# A minibinder against an S4 domain-containing protein, edit by edit

The starting design is a helical minibinder of 93 residues. It lies across the helices and N-terminal loop of its target, an RNA-binding S4 domain-containing protein from Eubacteriales.

Target sequence: MRGYIPPADDDERLFVRRLGDLVQVVRQRGTSRSTPFLSDRQQELARAALAGLGFEGYAFDGGYPDAERRILRLFGEYGAQEPLPAVCLFAQTLRADRALTHRDYLGALMSLGIRRECIGDILLSEDGAYLFVLDTVAPLVCDELSSVGRCSVCVRAGRAEELPGREERPAQTATVASLRLDAVLAAMLHISRGDAVQLVKSGMVEVNHVSTVSAHYEVFENDVFSIRGRGKYKLCGVGAKSRKGRTFVSYIEY

Starting design: MTFEELLEKLQELFQTVFDEDKTAEEYLDEFISAIKEFLAENPEYAEIFTEAFIREYERAKEKAGKGELTKEDAWFVIFFALYALGYYKAKNQ

Folding the sequences together gives this model.
């Protein structure tokens, strides 16, 4: 039995082909590109393809930590600073005659003619649901989504910080001078920059399961770090640069 | 040849496949020769190259025999191998 699942049909082959073309565009033009929201399977295909292509300047982002459906962002030079092309909306239920389900909300969105790839996670709450959608369809949802099932709803901006399904592991924050592997490791492990450089150069560090000895290796949101003898970490978020040039990052320790 | 050396070789072929200095058939030949050399020294890695991969390679070979192989056909077969190597590497960490 093989240990991986290759592209299984013509649709998956087309997805992989289009991803390869998109990577080529990013390399040739130096500008960032994004996919629509990807399923778990498409994200698995994409990770393997990007690893095989040696393309490392990417992040998956679904609009909140641990999102299941995520947009793949392919960064050109300094593209990590560009905003996610998606928004969080809240569809507030005006009467709760019955519990509305994920299927109810998805069905309502699809009935507006919105393609599934434009729709990220739908997170149920007591009085409505948070809807992650591409920027391109957000105005349509705000203007046209007036009911879900048989219940009236009112759509407005959502707040990502208070979403249900947030990862239970406490996220930690730090600032780094740059998104270099050595700088990020120093912050996450609470060690000197020099000690982090030595860990990297001695072959103790893997980024996304690939051994890396370059201390200046550029890291991105959602990268996973395995450090021999220290554990496993994930870079959950990359914030804006401060005026002093430091970047806020958030991470978890497994 | 090591796993990493094969990966680097296939990445080079992939990056250059649309260049004018080699034909699609020449890329396909270099591609399969690198894989055969690797597997001769590392037969435990044969599982990376599944029936799905073999099927795609055989399609490309058939097109080459008819004089119909395109650069795009060679590109896809090389990409599929890169995908397989990347997936295997990620799964065995």
């Amino acid at each position: 039995m093989r240990g991986y699942i290759p592209p299984a049909d013509d649709d998956e082959r087309l997805f992989v082909r289009r991803l390869g073309d998109l990577v080529q565009v990013v390399r040739q033009r130096g500008t960032s590109r994004s996919t629509p929201f990807l399923s778990d399977r498409q994200q698995e295909l994409a990770r393997a393809a990007l690893a095989g292509l040696g393309f490392e300047g990417y992040a998956f982002d679904g609009g909140y930590p641990d999102a299941e459906r995520r947009i793949l962002r392919l960064f050109g030079e300094y593209g990590a600073q560009e905003p996610l092309p998606a928004v969080c909306l809240f569809a507030q239920t005006l009467r709760a005659d019955r519990a509305l389900t994920h299927r109810d909300y998805l069905g309502a969105l699809m009935s507006l003619g919105i393609r599934r790839e434009c729709i990220g996670d739908i997170l149920l709450s007591e009085d409505g649901a948070y809807l992650f959608v591409l920027d391109t369809v957000a105005p349509l949802v705000c203007d046209e989504l007036s009911s879900v099932g048989r219940c009236s709803v009112c759509v407005r901006a959502g707040r990502a910080e208070e979403l249900p399904g947030r990862e239970e592991r406490p996220a930690q924050t730090a600032t780094v001078a740059s998104l270099r592997l050595d700088a990020v490791l120093a912050a996450m492990l609470h060690i000197s920059r020099g000690d982090a450089v030595q860990l990297v150069k001695s072959g103790m560090v893997e980024v996304n399961h690939v051994s890396t000895v370059s201390a200046h290796y550029e890291v991105f949101e959602n990268d996973v770090f395995s450090i021999r003898g220290r554990g496993k970490y994930k870079l959950c978020g990359v914030g804006a640069k401060s005026r002093k040039g430091r970047t806020f990052v958030s991470y978890i320790e497994y | 040849m090591t796993f990493e050396e094969l990966l680097e070789k296939l990445q080079e072929l992939f990056q250059t496949v649309f260049d004018e200095d080699k034909t699609a058939e020449e890329y396909l030949d270099e591609f399969i020769s690198a894989i055969k050399e690797f597997l001769a020294e590392n037969p435990e890695y044969a599982e990376i190259f599944t029936e799905a991969f073999i099927r795609e390679y055989e399609r490309a070979k058939e097109k080459a025999g008819k004089g119909e192989l395109t650069k795009e056909d060679a590109w896809f077969v090389i990409f599929f191998a890169l995908y397989a190597l990347g997936y295997y590497k990620a799964k065995n960490q």

The binder's fifth helix supplies most of the interface. Its W75 and F76 meet the target around R13 and R17, F79 sits against target V16, A49 and L53, and Y83 and Y87 reach both the target's loop near Y4 and its helix at A48. All structures and binding changes here are computed, not measured.

## K63E/K89Y

Does K63E/K89Y reduce the binder's affinity for the target? Yes, predicted affinity decreases. Neither binder lysine has a steady target contact, and the variant cannot be placed reliably, so the contacts do not explain the loss. We keep the starting design.

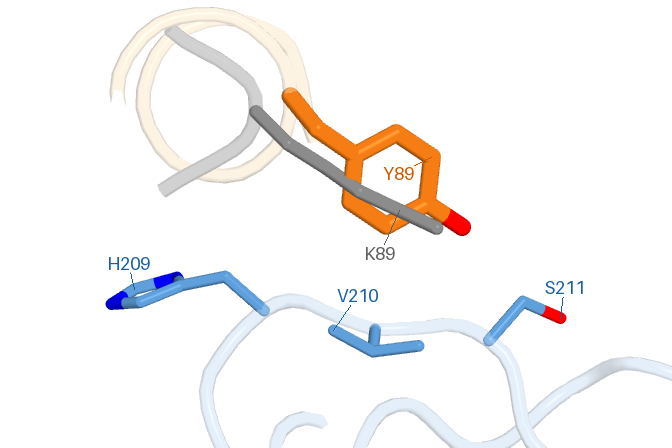
K89Y, laid onto the earlier pose, with the old side chain gray, the new one orange and target H209, V210 and S211 blue. Throughout, dashed lines are the polar contacts of just the one model drawn; a bond that most other predictions lack is treated as absent in the text.

## Q11F

Is binding lower or higher after Q11F? Lower, in the prediction. In binder helix 1, Q11 hydrogen-bonds to the backbone of target G52. A phenylalanine side chain cannot do that, which may explain the drop, though the variant's pose is uncertain. Q11 stays.

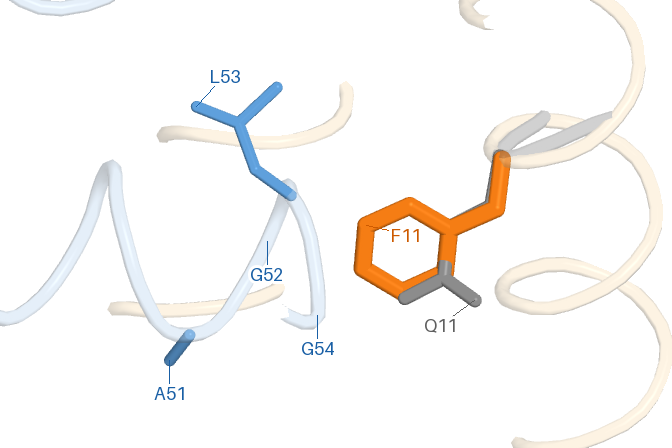
Q11F, laid onto the earlier pose, beside target A51 to G54.

## Y83F/A90L

Is Y83F/A90L an upgrade over the best design so far? Yes, it is a large predicted upgrade. Binder position 83 loses its hydrogen bond to the backbone of target I5, keeps its ring against L45, A48 and A49, and now reaches V16. Farther along helix 5, L90 meets target R47, A48 and A51, where alanine has no lasting contact. Both edits plausibly improve nonpolar packing, and both are carried forward.

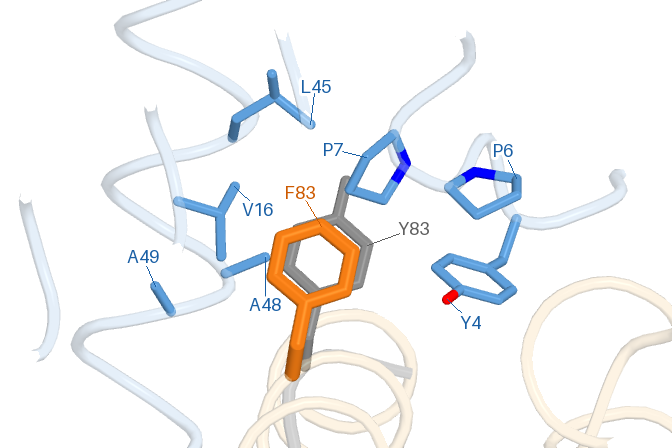
Y83F among target Y4, P7, V16, L45, A48 and A49.

## V17I/R59E

What is the binding outcome of V17I/R59E? A predicted improvement. In binder helix 4, R59 holds a positive charge near target R13. Glutamate removes that pairing without forming a steady contact of its own, while binder position 17 stays off the interface. Relief of repulsion is a likely reason, though the edits are not tested separately. Both join the best design so far.

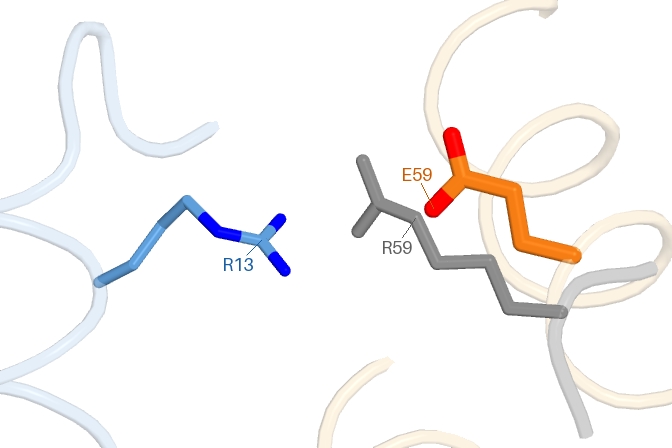
R59E and target R13.

## A84D/L90A

If we make A84D/L90A, do we lose affinity? Yes, predicted affinity falls sharply. Shortening binder L90 removes its contacts with target R47 and A51. Binder D84 hydrogen-bonds to target Y4, where alanine simply rests against it, but partly burying a charge can cost more than a bond repays. Either edit could be responsible, and neither is kept.

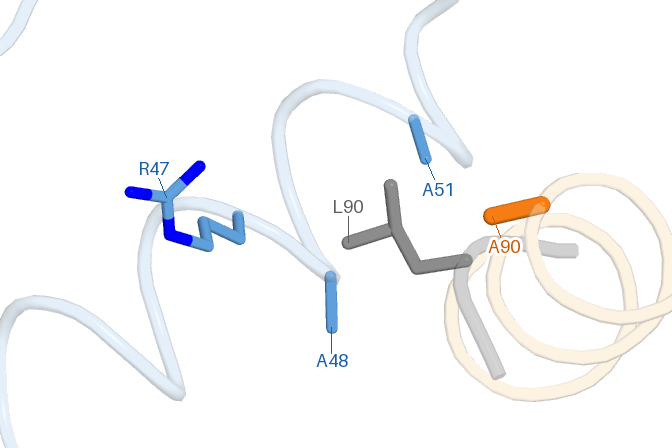
L90A beside target R47, A48 and A51.

## F83Y

Does F83Y reduce affinity? Yes, computed affinity drops steeply. The binder's ring still touches target Y4, L45, A48 and A49, and adds P7, but its restored hydroxyl makes no hydrogen bond to the target. A polar group probably sits poorly in this largely nonpolar pocket. This single edit shows that F83 matters in its own right, and we retain it.

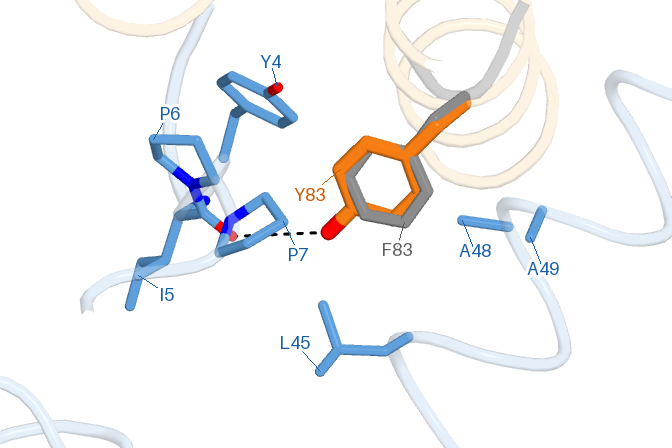
F83Y between target Y4 to P7 and L45, A48 and A49.

## W75P/Y87N

Is binding lower or higher after W75P/Y87N? It is predicted to be much lower. Binder W75 covers target R17, G20 and D21, whereas proline loses those contacts and may distort helix 5. Binder N87 no longer reaches target E44, and the salt bridge from binder E56 to target R13 also disappears. We cannot divide the blame, and both edits are dropped.

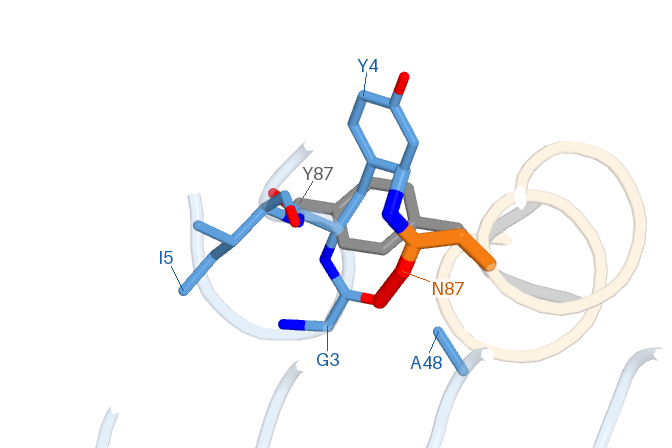
Y87N near target G3, Y4, I5 and A48, with the old binder laid onto the new pose.

## W75N/L82H

Is W75N/L82H an upgrade? No, it is a large computed downgrade. Binder N75 only grazes target Q24, giving up the tryptophan's broad contact around G20. Binder H82 keeps the leucine's contact with target G52 and adds L53, but brings polar atoms to a nonpolar spot. Both changes may hurt, and neither goes forward.

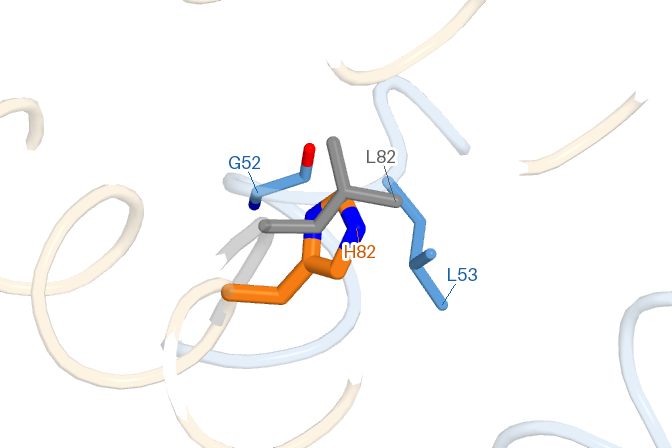
L82H against target G52 and L53.

## Q11R/F83Y

What does Q11R/F83Y do to binding? It brings a predicted reduction. Binder R11 hydrogen-bonds to the target backbone at A51 as well as G52, and binder Y83 and Y87 gain bonds to target I5 and G3. However, binder R55 now lies near the like charge of target R13. The loss is milder than with F83Y alone, so R11 may compensate in part, but the best design so far stands.

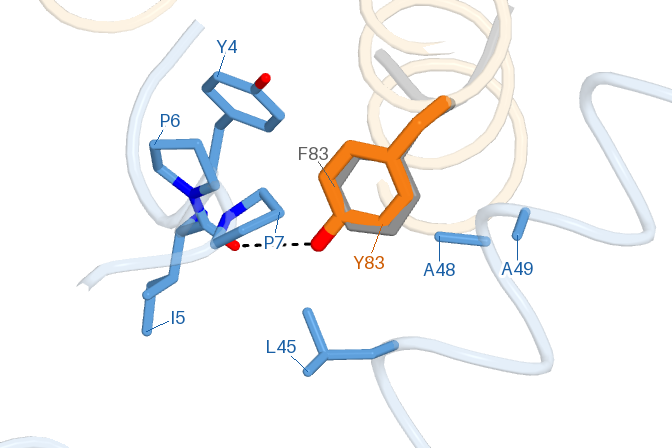
F83Y with target Y4, I5, P6, P7, L45, A48 and A49.

## Y87Q

If we make Y87Q, do we lose affinity? Yes, modelled affinity falls a long way. Binder Y87 spans target Y4, E44 and A48. Glutamine keeps Y4 and A48 and gains a hydrogen bond to the backbone of target I5, but loses E44. The tyrosine's reach and broad ring seem worth more than the new bond, so Y87 stays.

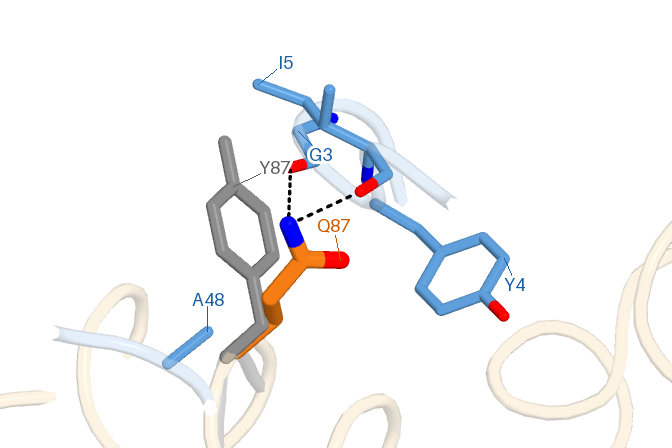
Y87Q near target G3, Y4, I5 and A48, with the old binder laid onto the new pose.

## F76I/L82K

Does F76I/L82K reduce affinity? Yes, a large decrease is predicted. Binder F76 lies along target R13 and R17, and binder L82 against target G52. Isoleucine removes a flat face suited to arginine, while lysine brings charge to a nonpolar contact. With no dependable pose for the variant, these remain possible reasons. Neither edit is kept.

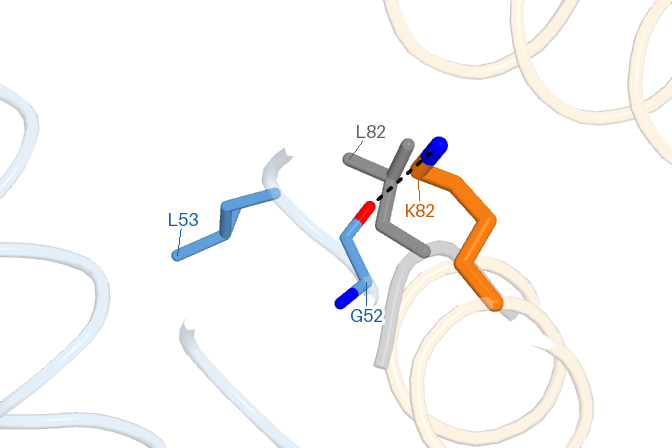
L82K beside target G52 and L53.

## L7P/F79R

Is binding lower or higher after L7P/F79R? Far lower, as computed. Binder L7 touches target G52, and proline may disrupt helix 1. Binder F79 nestles among target V16, G20, A49 and L53, which offer arginine no opposite charge. The variant's placement is unresolved, so both explanations are inferences. We discard the pair.

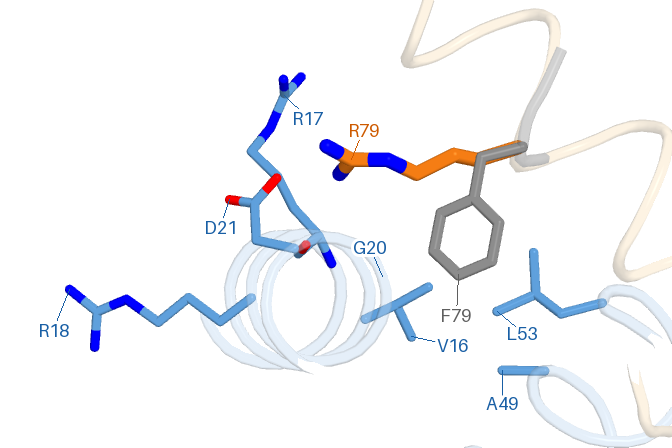
F79R, laid onto the earlier pose, near target V16, G20, A49 and L53.

## E56D/L82Y

Is E56D/L82Y an upgrade over the best design so far? No, it is a severe predicted downgrade. Binder E56 forms a salt bridge with target R13, which the shorter aspartate may struggle to reach. Tyrosine at binder position 82 may be too bulky against target G52. No trustworthy pose confirms either idea, and both edits are left behind.

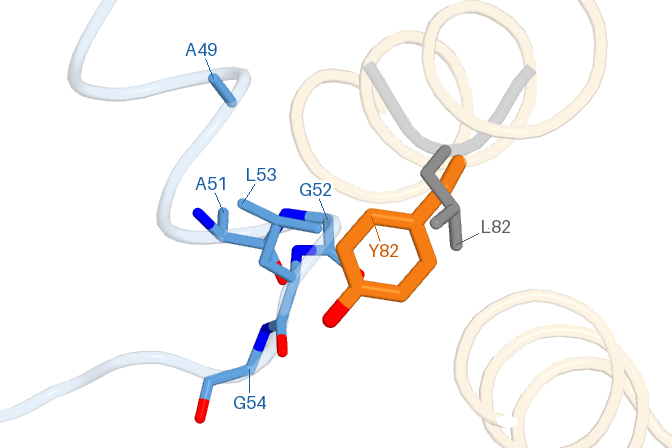
L82Y, laid onto the earlier pose, near target A49 and A51 to G54.

## L82F/Y87N

What is the binding outcome of L82F/Y87N? A large predicted reduction. The new contacts are uncertain, but binder F82 may crowd target G52, and binder N87 lacks the ring that spans target Y4, E44 and A48. Replacing Y87 alone is already costly, so we learn little about F82 itself. Neither edit stays.

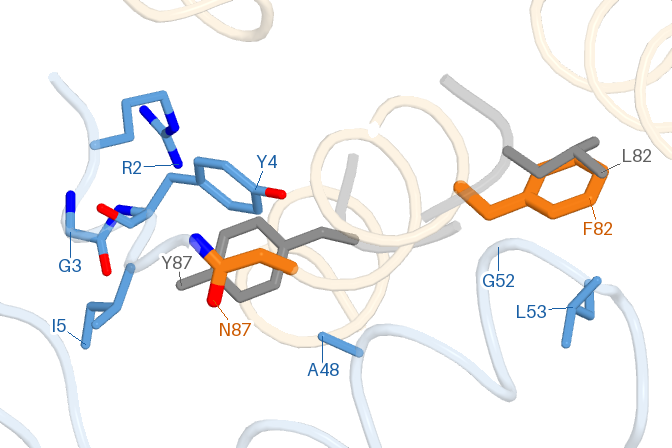
Y87N and L82F with target R2 to I5, A48, G52 and L53.

## F14Y/Y87D

If we make F14Y/Y87D, do we lose affinity? Yes, expected affinity falls. In binder helix 1, Y14 keeps target L53 but loses Q24, while binder D87 loses target E44, whose charge may repel it. Binder Q11 also slips off target L53, and binder W75 off target G20. The cost may be spread across these sites, and we set both edits aside.

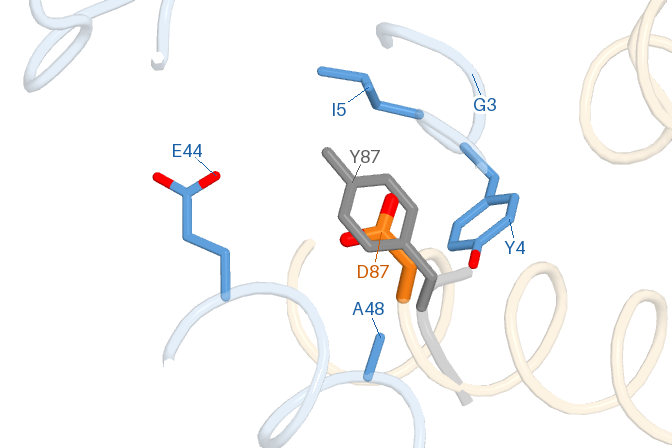
Y87D near target G3, Y4, I5, E44 and A48.

## F14S

Does F14S reduce affinity? No, predicted affinity rises greatly. Binder F14 leans on target Q24 and L53, whereas serine just brushes R27 and L53, and the pose shifts. Binder F18 now meets target Q24, and binder A52 meets target P7 and R13, which lose contact with binder F80 and F76 respectively. A smaller side chain seems to let the whole binder settle more favorably. We keep S14.

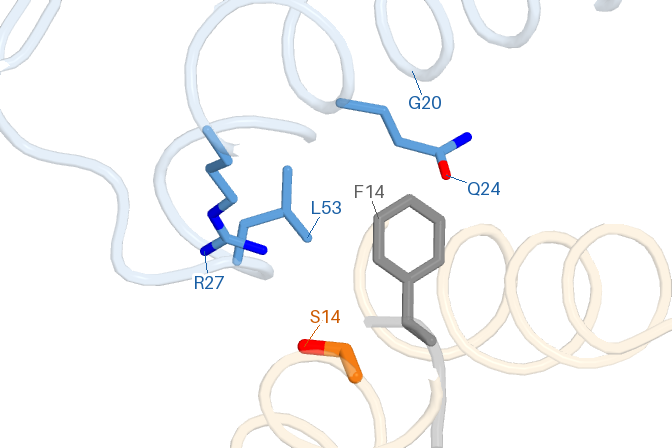
F14S with target G20, Q24, R27 and L53.

## What this target wants from a binder

The best design overall carries F14S/V17I/R59E/Y83F/A90L. Its interface is confidently modelled, and its predicted binding is far better than that of the start.

Final design: MTFEELLEKLQELSQTIFDEDKTAEEYLDEFISAIKEFLAENPEYAEIFTEAFIREYEEAKEKAGKGELTKEDAWFVIFFALFALGYYKLKNQ

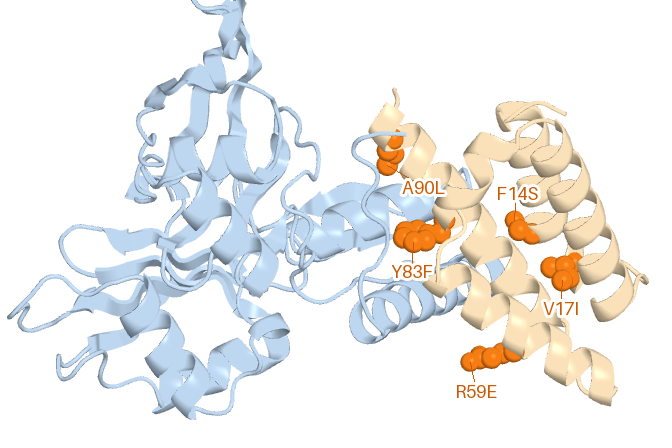
The final complex, with the target pale blue, the binder pale orange and side chains that differ from the start as orange spheres.

The predictions favor a largely aromatic, nonpolar face on binder helix 5. The clearest cases are phenylalanine at 83, against target V16, L45, A48 and A49, and tyrosine at 87, which in the final pose hydrogen-bonds to target I5, R41 and E44. Paired edits suggest, less directly, keeping the binder's rings at 75, 76 and 79 around target G20, and its leucines at 82 and 90 against target G52 and A51.

Around that core, they favor a small side chain at binder position 14 and glutamine over phenylalanine at 11, where it can bond to the target backbone. Glutamates at binder 56 and 59 appear to suit the positive patch around target R13, again on evidence from paired edits.

They disfavor a hydroxyl on the binder's ring at 83 and loss of the ring at 87, and probably also charges in the nonpolar core and prolines within helices. An added hydrogen bond does not, in these predictions, make up for a side chain that otherwise suits its site poorly.